Designing a nanobody against a Negativicutes acylphosphatase

The target was an acylphosphatase from Negativicutes, possibly a single domain of it: MKRLFAQAYGRVQGVGFRYFVQSAAKKYGLSGWVKNMSDGSVTMEVQGDAPKLDSLFAEIKKGNVFIKVARIDTKSINIVDGDNGFDIKY

The starting nanobody, numbered sequentially along its chain, was: QVQLVESGGGLVQAGGSLRLSCAASGRTPSILPMGWFRQAPGKEREFVAVVDFRGGTTDYAHSVKGRFTISRDNAKNTVYLQMNSLKPEDTAVYYCAVAALIRGGSVKGYWGQGTQVTVSS

Backbone model:
């Protein structure tokens, strides 16, 4: 069980990226949130099993025809007890 | 499978306007983004604009921002590109694209046949 903070750069806003991340996180049983930032980047916190986190970030890096992640920075952070679900923050 | 049909291209003088349409049929892509790319002769296909399924969140290439507006009508499964203040460098084949769900929940990109836009000086 670990929690990561991540910040994604590239073509990541206005392209369905937050829904993409939420859908993948729910598929892998991960909790946390994802939010658009005013500088055009997207931040997230994601918590769960390490192999499932790896799967999520592999999908994020792959993207799709519209989503292009040019760079994603990750950092380990403290676990949040009782964290449930995966929300899109505004 | 998703089929995309573009229309609205043509010849227009610089400074003029055109409105492109792209109708999607087959599986409904209403929950995934739709958008436009373009390809000028001898160049790689480049991103133009994209809109999310709700029509509120959009993004544009820097070269068209402020001049082009993307919108969508989910009831008709159609996306539009309003192109104003057209320049000769906007001359290209314009392709509609969608990222759509396929078997097993994977996401695949689909493309239309393209519509020619020619901007004369």
């Amino acid at each position: 069980m670990k929690r990561l903070f991540a910040q994604a750069y590239g073509r990541v806003q206005g392209v369905g990226f937050r829904y993409f991340v939420q859908s993948a996180a729910k598929k892998y049983g991960l909790s946390g949130w994802v939010k658009n930032m005013s500088d055009g980047s997207v931040t997230m916190e994601v918590q769960g099993d390490a192999p499932k986190l790896d799967s999520l970030f592999a999908e994020i890096k792959k993207g799709n025809v519209f989503i292009k992640v040019a760079r994603i920075d990750t950092k380990s952070i403290n676990i949040v007890d009782g964290d449930n679900g995966f929300d899109i923050k505004y | 499978q998703v089929q995309l049909v573009e229309s609205g291209g043509g010849l227009v003088q610089a400074g003029g306007s055109l409105r492109l349409s792209c109708a999607a049929s087959g599986r409904t892509p209403s929950i995934l983004p739709m958008g436009w790319f373009r390809q000028a002769p001898g160049k790689e296909r480049e991103f133009v604009a994209v809109v999310d399924f709700r029509g509120g969140t959009t993004d544009y290439a820097h070269s068209v921002k402020g001049r082009f507006t993307i919108s969508r009508d989910n009831a008709k499964n159609t996306v539009y590109l309003q192109m104003n203040s057209l320049k000769p460098e906007d001359t290209a084949v314009y392709y509609c694209a969608v990222a759509a769900l396929i078997r097993g929940g994977s996401v695949k990109g689909y493309w239309g046949q393209g519509t020619q836009v020619t901007v004369s000086s």

All the structures and binding outcomes described here came from computation, not from measurement.

The first round, G55D/G109D, was predicted to boost binding. In the binder's CDR2, Gly55 had made no lasting contact, whereas Asp55 formed a salt bridge with the target's Arg18. In CDR3, Asp109 settled against the target's Asn64 and Val65 and hydrogen-bonded to the Val65 backbone, which glycine had only brushed. The binder's Asp52 also gained a hydrogen bond to the target's Gly16 backbone, although Ala99 left the target's Phe66. Both new carboxylates had found polar partners, so either could have helped. This became the working design.

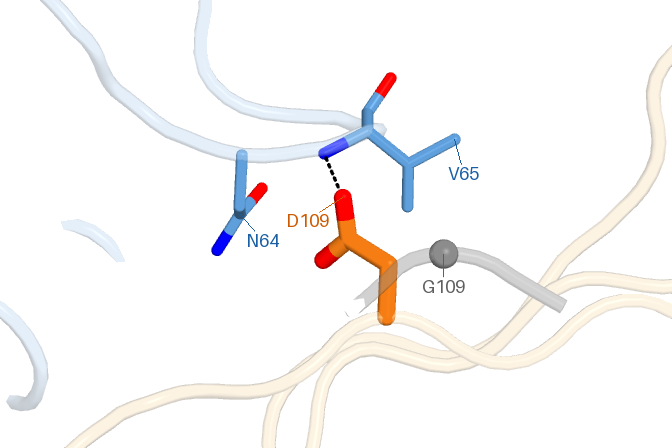
G109D beside the target's Asn64 and Val65, with the old side chain gray, the new one orange and target residues blue. These views use one predicted model apiece and draw its polar contacts as dashes; a bond that most other predictions lack is treated as absent in the text.

Round two, D59Y/G104S, was predicted to be deleterious. Tyr59 in CDR2 lay against the target's Arg11, which aspartate had only grazed, while Ser104 in CDR3 lost glycine's faint contact with the target's Lys27. These small changes did not explain the decline, and the pair was dropped.

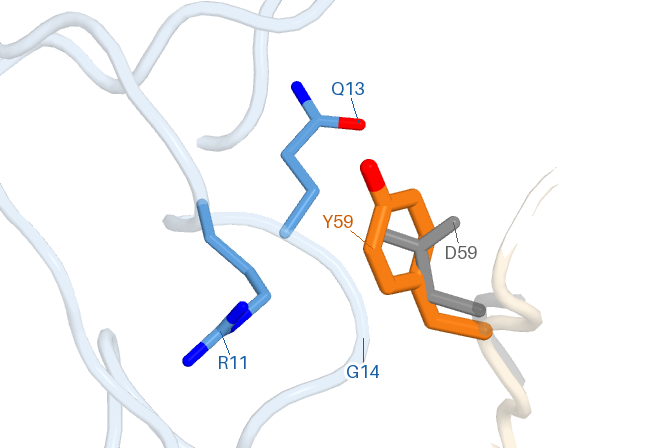
D59Y with the target's Arg11, Gln13 and Gly14.

With P33S/V50F/D52N, predicted binding diminished sharply, and the nanobody could no longer be placed reliably. Pro33 in CDR1 had rested on the target's Val15 and Phe66, Val50 in CDR2 on Phe66, and Asp52 had bonded to the Gly16 backbone. A polar serine, a bulky ring and a lost charge could each have disturbed this closely fitted region.

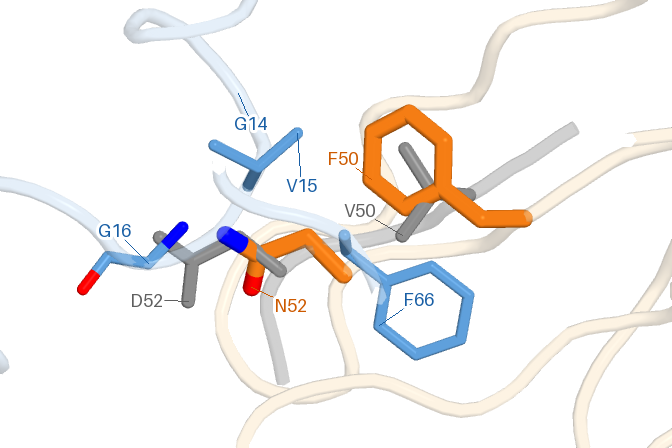
V50F and D52N with the target's Gly14, Val15, Gly16 and Phe66.

A99N/G104Y, both in CDR3, was also predicted to be strongly deleterious, leaving no trustworthy model of the complex. Ala99 had sat against the target's Asn64, and Gly104 at the fringe near Lys27. Both side chains grew, so crowding was plausible, though its source was unclear.

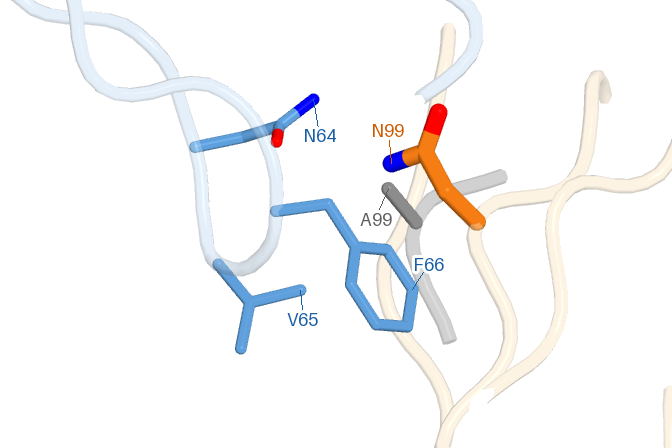
A99N with the target's Asn64, Val65 and Phe66.

Round five brought D55S/T57P/G105L, which was predicted to diminish binding greatly. The binding mode became uncertain. Serine removed the charge that had paired with the target's Arg18, proline constrained CDR2 near the target's Gly14, and leucine added bulk where glycine had skimmed the target's Ser23 and Lys27. Any of these might have been responsible.

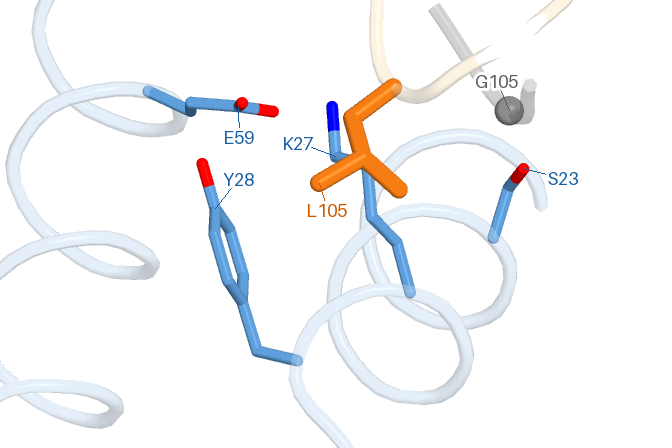
G105L, with the variant laid onto the earlier design's pose, near the target's Ser23, Lys27, Tyr28 and Glu59.

D52E/D55E lengthened two CDR2 acids and was predicted to be deleterious. Glu55 preserved the salt bridge with the target's Arg18 and reached Tyr90, but Glu52 lost the hydrogen bond to the Gly16 backbone and merely hovered near that loop. The binder's Ala97 also came off the target's Phe66. The charges were unchanged, which suggested that reach mattered: a backbone partner offers little slack for an extra methylene.

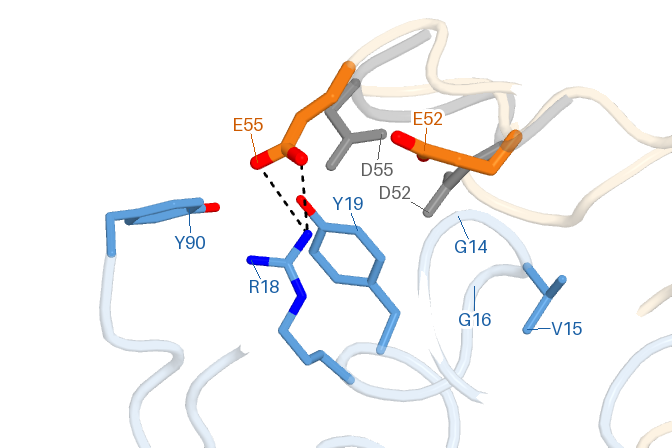
D52E and D55E with the target's Gly14, Val15, Gly16, Arg18, Tyr19 and Tyr90.

Next, P33Q/D52L/V98F was predicted to diminish binding. Gln33 stayed on the target's Phe66 and hydrogen-bonded to Asn64 and the Val15 backbone, while position 98 in CDR3 remained marginal. Leu52 leaned on the target's Val15 and Gly16 but could not make aspartate's hydrogen bond, and the binder's Asp55 lost its salt bridge. The new bonds apparently did not repay the losses in CDR2.

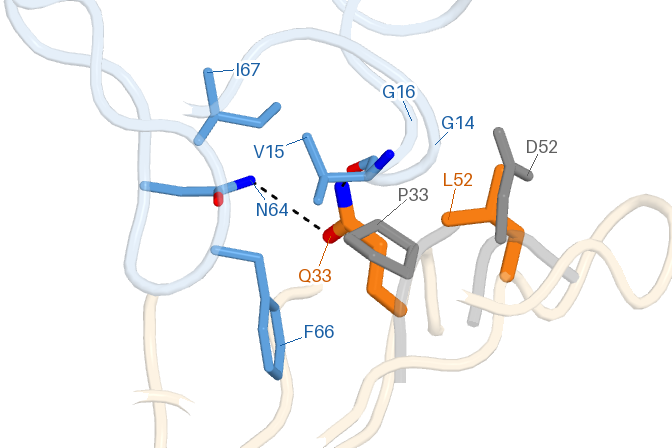
P33Q and D52L with the target's Gly14, Val15, Gly16, Asn64, Phe66 and Ile67.

In round eight, P33L/D59Q was predicted to be severely deleterious, and no dependable complex emerged. Asp59 had hardly engaged the target, whereas Pro33 had fitted against its Val15 and Phe66. Branched leucine may have suited that space poorly, though it was not tested alone.

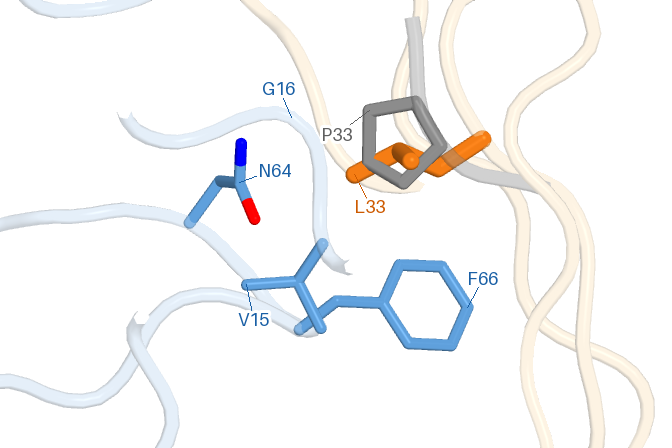
P33L with the target's Val15, Gly16, Asn64 and Phe66.

For D55E/S106Y/D109S, the prediction was diminished binding. Glu55 kept the bridge to the target's Arg18 and added a hydrogen bond to Tyr90, and Tyr106 in CDR3 stayed peripheral. Ser109 still touched the target's Val65 but gave up the backbone bond and the Asn64 contact. The binder's Asp52 lost its hydrogen bond too, and Ala97 and Ala99 slipped from the target's Val65 and Asn64. A local gain thus came with loosening across the interface.

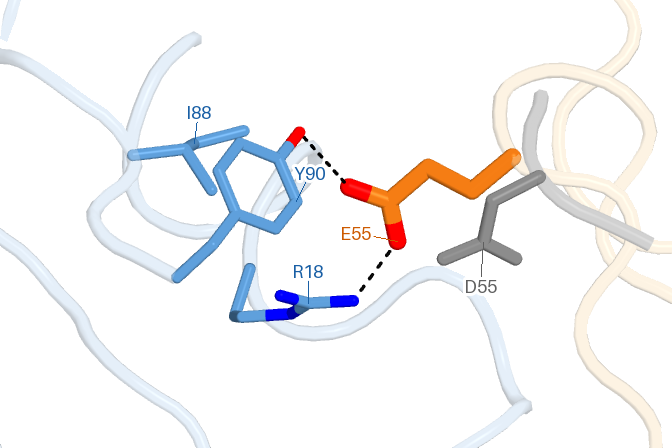
D55E with the target's Arg18, Ile88 and Tyr90.

L32W/M34V/R54F was predicted to be deleterious. In CDR1, position 32 made no lasting contact either way, and position 34 stayed at the edge of the target's Phe66. The clearest change was in CDR2, where Arg54 had lain along the target's Tyr19 and phenylalanine found no stable partner. Arginine can offer an aromatic ring both a flexible chain and a positive charge, and losing these may have mattered.

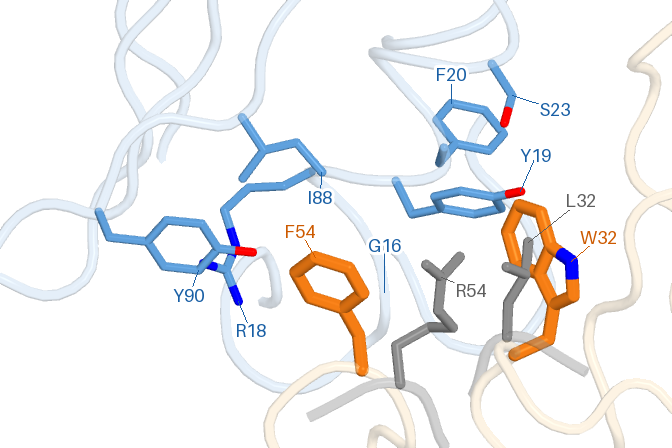
R54F and L32W with target residues including Gly16, Arg18, Tyr19 and Phe20.

Round eleven, L32Q/G104L/G105I, was predicted to diminish binding. Gln32 stayed clear of the target, and Leu104 and Ile105 only skimmed its Ser23 and Lys27, although the binder's Ala99 regained the target's Phe66. The contacts offered no clear cause, but the added hydrophobic bulk found little to bury itself against.

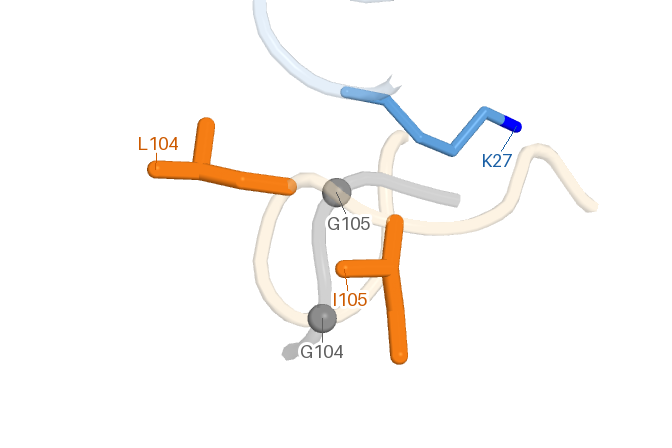
G104L and G105I near the target's Lys27, with the old binder laid onto the new pose.

P33A/T57G/D59Y was predicted to boost binding greatly. Ala33 kept the contact with the target's Phe66 while releasing Val15, Gly57 remained just within reach of Gly14, and Tyr59 lay against Arg11. The binder's Asp52 now nestled against the target's Gly14 and formed a main-chain hydrogen bond with it, and Ala99 moved from Asn64 to Phe66. Trimming positions 33 and 57 may have let CDR2 sit closer. Tyr59 had made the same contact in round two without an overall gain, so that contact alone was an unlikely explanation. All three substitutions entered the working design.

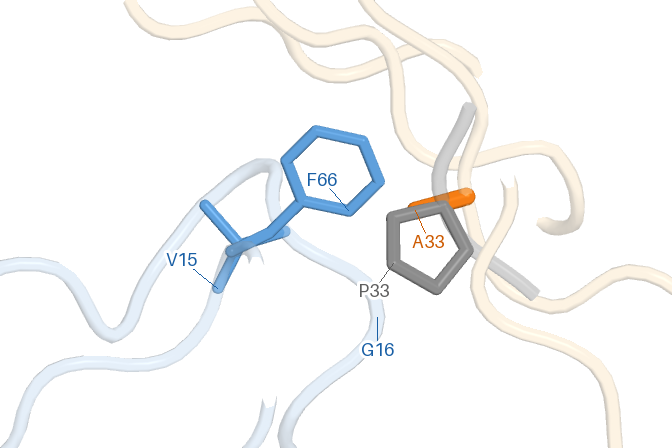
P33A with the target's Val15, Gly16 and Phe66.

Against this new baseline, V50Y/R54L was predicted to be strongly deleterious, with no reliable docking arrangement. Val50 had fitted against the target's Val15 and Phe66, and Arg54 against Tyr19. This was the second such collapse involving an aromatic ring at position 50, which hinted at limited room, though other substitutions accompanied it both times.

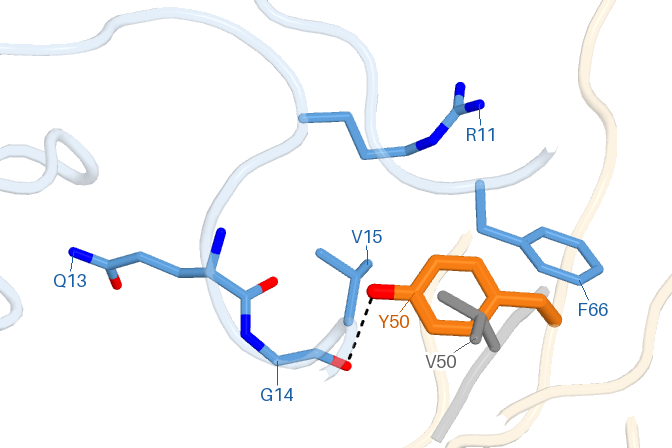
V50Y with the target's Arg11, Gln13, Gly14, Val15 and Phe66.

Predicted binding also diminished with R54Y/V98W/G105E. Tyr54 maintained the contact with the target's Tyr19, and Trp98 gained little for its size. At position 105, a backbone hydrogen bond shifted from the target's Ser23 to Lys27, but the glutamate formed no salt bridge. Nothing in these contacts clearly accounted for the loss.

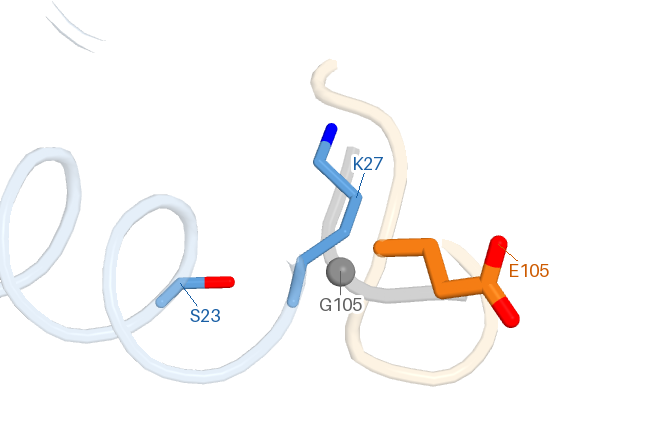
G105E with the target's Ser23 and Lys27.

Round fifteen, M34F/V51Q/G57T, was predicted to diminish binding steeply, and the complex could not be modelled with confidence. Met34 had only grazed the target's Phe66, and Val51 and Gly57 its Gly14. Positions 34 and 51 usually face a nanobody's core, so the loops' support may have suffered. Restoring Thr57 may also have undone the closer fit.

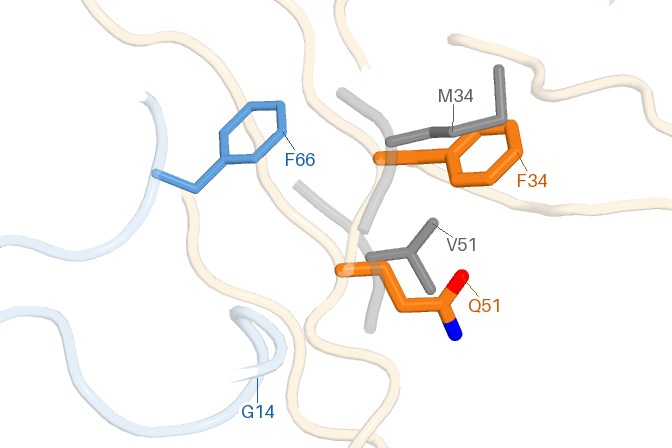
M34F and V51Q, with the variant laid onto the earlier design's pose, near the target's Gly14 and Phe66.

G57F/A97V was predicted to be highly deleterious. Phe57 made only glancing contact with the target's Gly14 and Asn36, while Val97, at the base of CDR3, touched Val65 and Phe66 just as alanine had. The contacts did not explain so large a drop, although extra bulk at either site could have strained the fit.

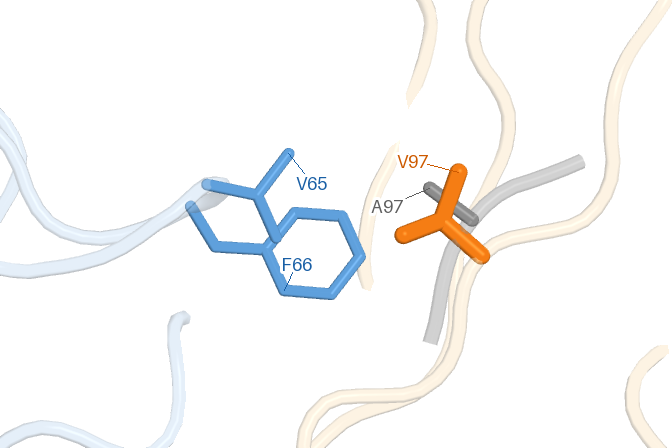
A97V with the target's Val65 and Phe66.

Then came R54Y/D55P/S106G, predicted to diminish binding. Tyr54 again stayed on the target's Tyr19, but Pro55 exchanged the Arg18 salt bridge for contact with Tyr90, and Gly106 lacked the hydroxyl with which serine could bond to Lys27. The binder's Asp52 also lost its main-chain bond to the target's Gly14. New nonpolar contacts around the target's Val15 seemingly could not replace these polar links.

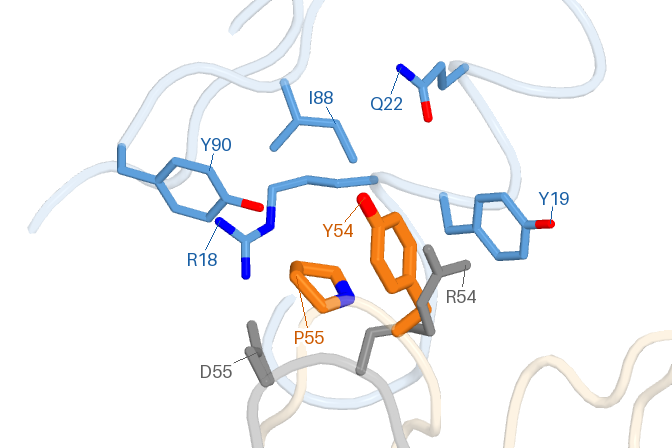
R54Y and D55P with the target's Arg18, Tyr19, Gln22, Ile88 and Tyr90.

L101I/V107T, a conservative pair in CDR3, was predicted to be beneficial. Ile101 rested on the target's Ser23 as leucine had, and Thr107 on Phe20 as valine had. The partners were unchanged and did not reveal the reason, though threonine offered a hydroxyl within nearly the same shape. Both substitutions joined the working design.

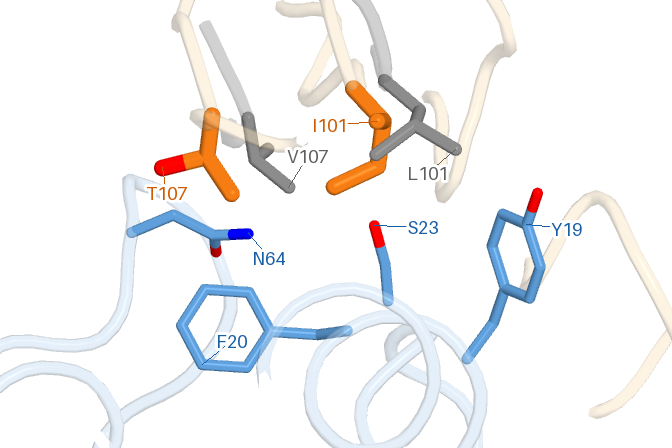
V107T and L101I with the target's Tyr19, Phe20, Ser23 and Asn64.

Round nineteen, L32I/I102T/G104S, was predicted to boost binding. Leu32 had by now come to lie on the target's Tyr19 and Phe20, and isoleucine shifted this to Gly16 and Tyr19. Thr102 stayed away from the target, perhaps suiting solvent better than isoleucine, and Ser104 remained at the fringe by the target's Lys27. Meanwhile, the binder's Thr107 drew against the target's Asn64 and hydrogen-bonded to it. Ser104 had belonged to a losing pair in round two, so its own effect remained uncertain. All three were kept.

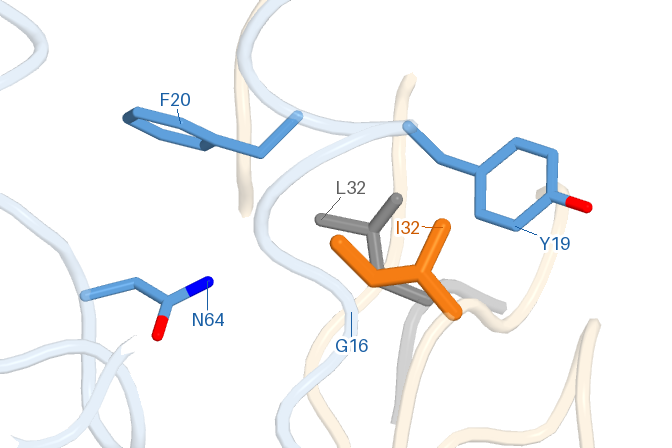
L32I with the target's Gly16, Tyr19, Phe20 and Asn64.

That design was the best overall, with a confidently modelled interface and far better predicted binding than the start: QVQLVESGGGLVQAGGSLRLSCAASGRTPSIIAMGWFRQAPGKEREFVAVVDFRDGGTYYAHSVKGRFTISRDNAKNTVYLQMNSLKPEDTAVYYCAVAAITRSGSTKDYWGQGTQVTVSS

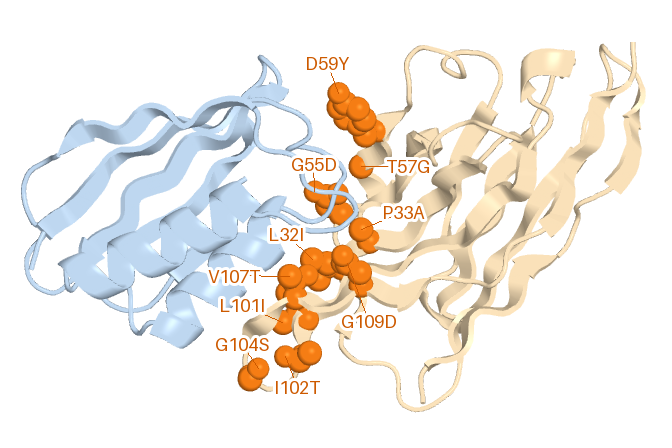
The whole final complex, with the target pale blue, the binder pale orange and side chains that differ from the start as orange spheres.

For this target, the predictions favored a snug hydrophobic cradle around its Val65 and Phe66. The binder supplied this with the framework aromatics Phe37, Phe47 and Trp111 and the compact Ala33, Val50, Ala97 and Ala99. Along the target's Gly14 to Gly16 loop, they favored a short hydrogen-bonding aspartate at binder position 52, with glycine at 57 and tyrosine at 59 beside the target's Arg11.

Around that center, the favored binder offered Asp55 to the target's Arg18, Arg54 and Ile32 to Tyr19, Ile101 to Ser23, and Ser106 to Lys27. Its Thr107 met the target's Phe20 and Asn64, and its Asp109 bonded to the Val65 backbone.

The predictions disfavored variants that enlarged the cradle's small residues, replaced Asp52, Arg54, Asp55 or Asp109, or put bulk at binder positions 57, 98, 104 or 105. Because substitutions always came in groups, these were patterns rather than isolated effects, but they pointed toward compact side chains at the center and polar groups of the right reach around it.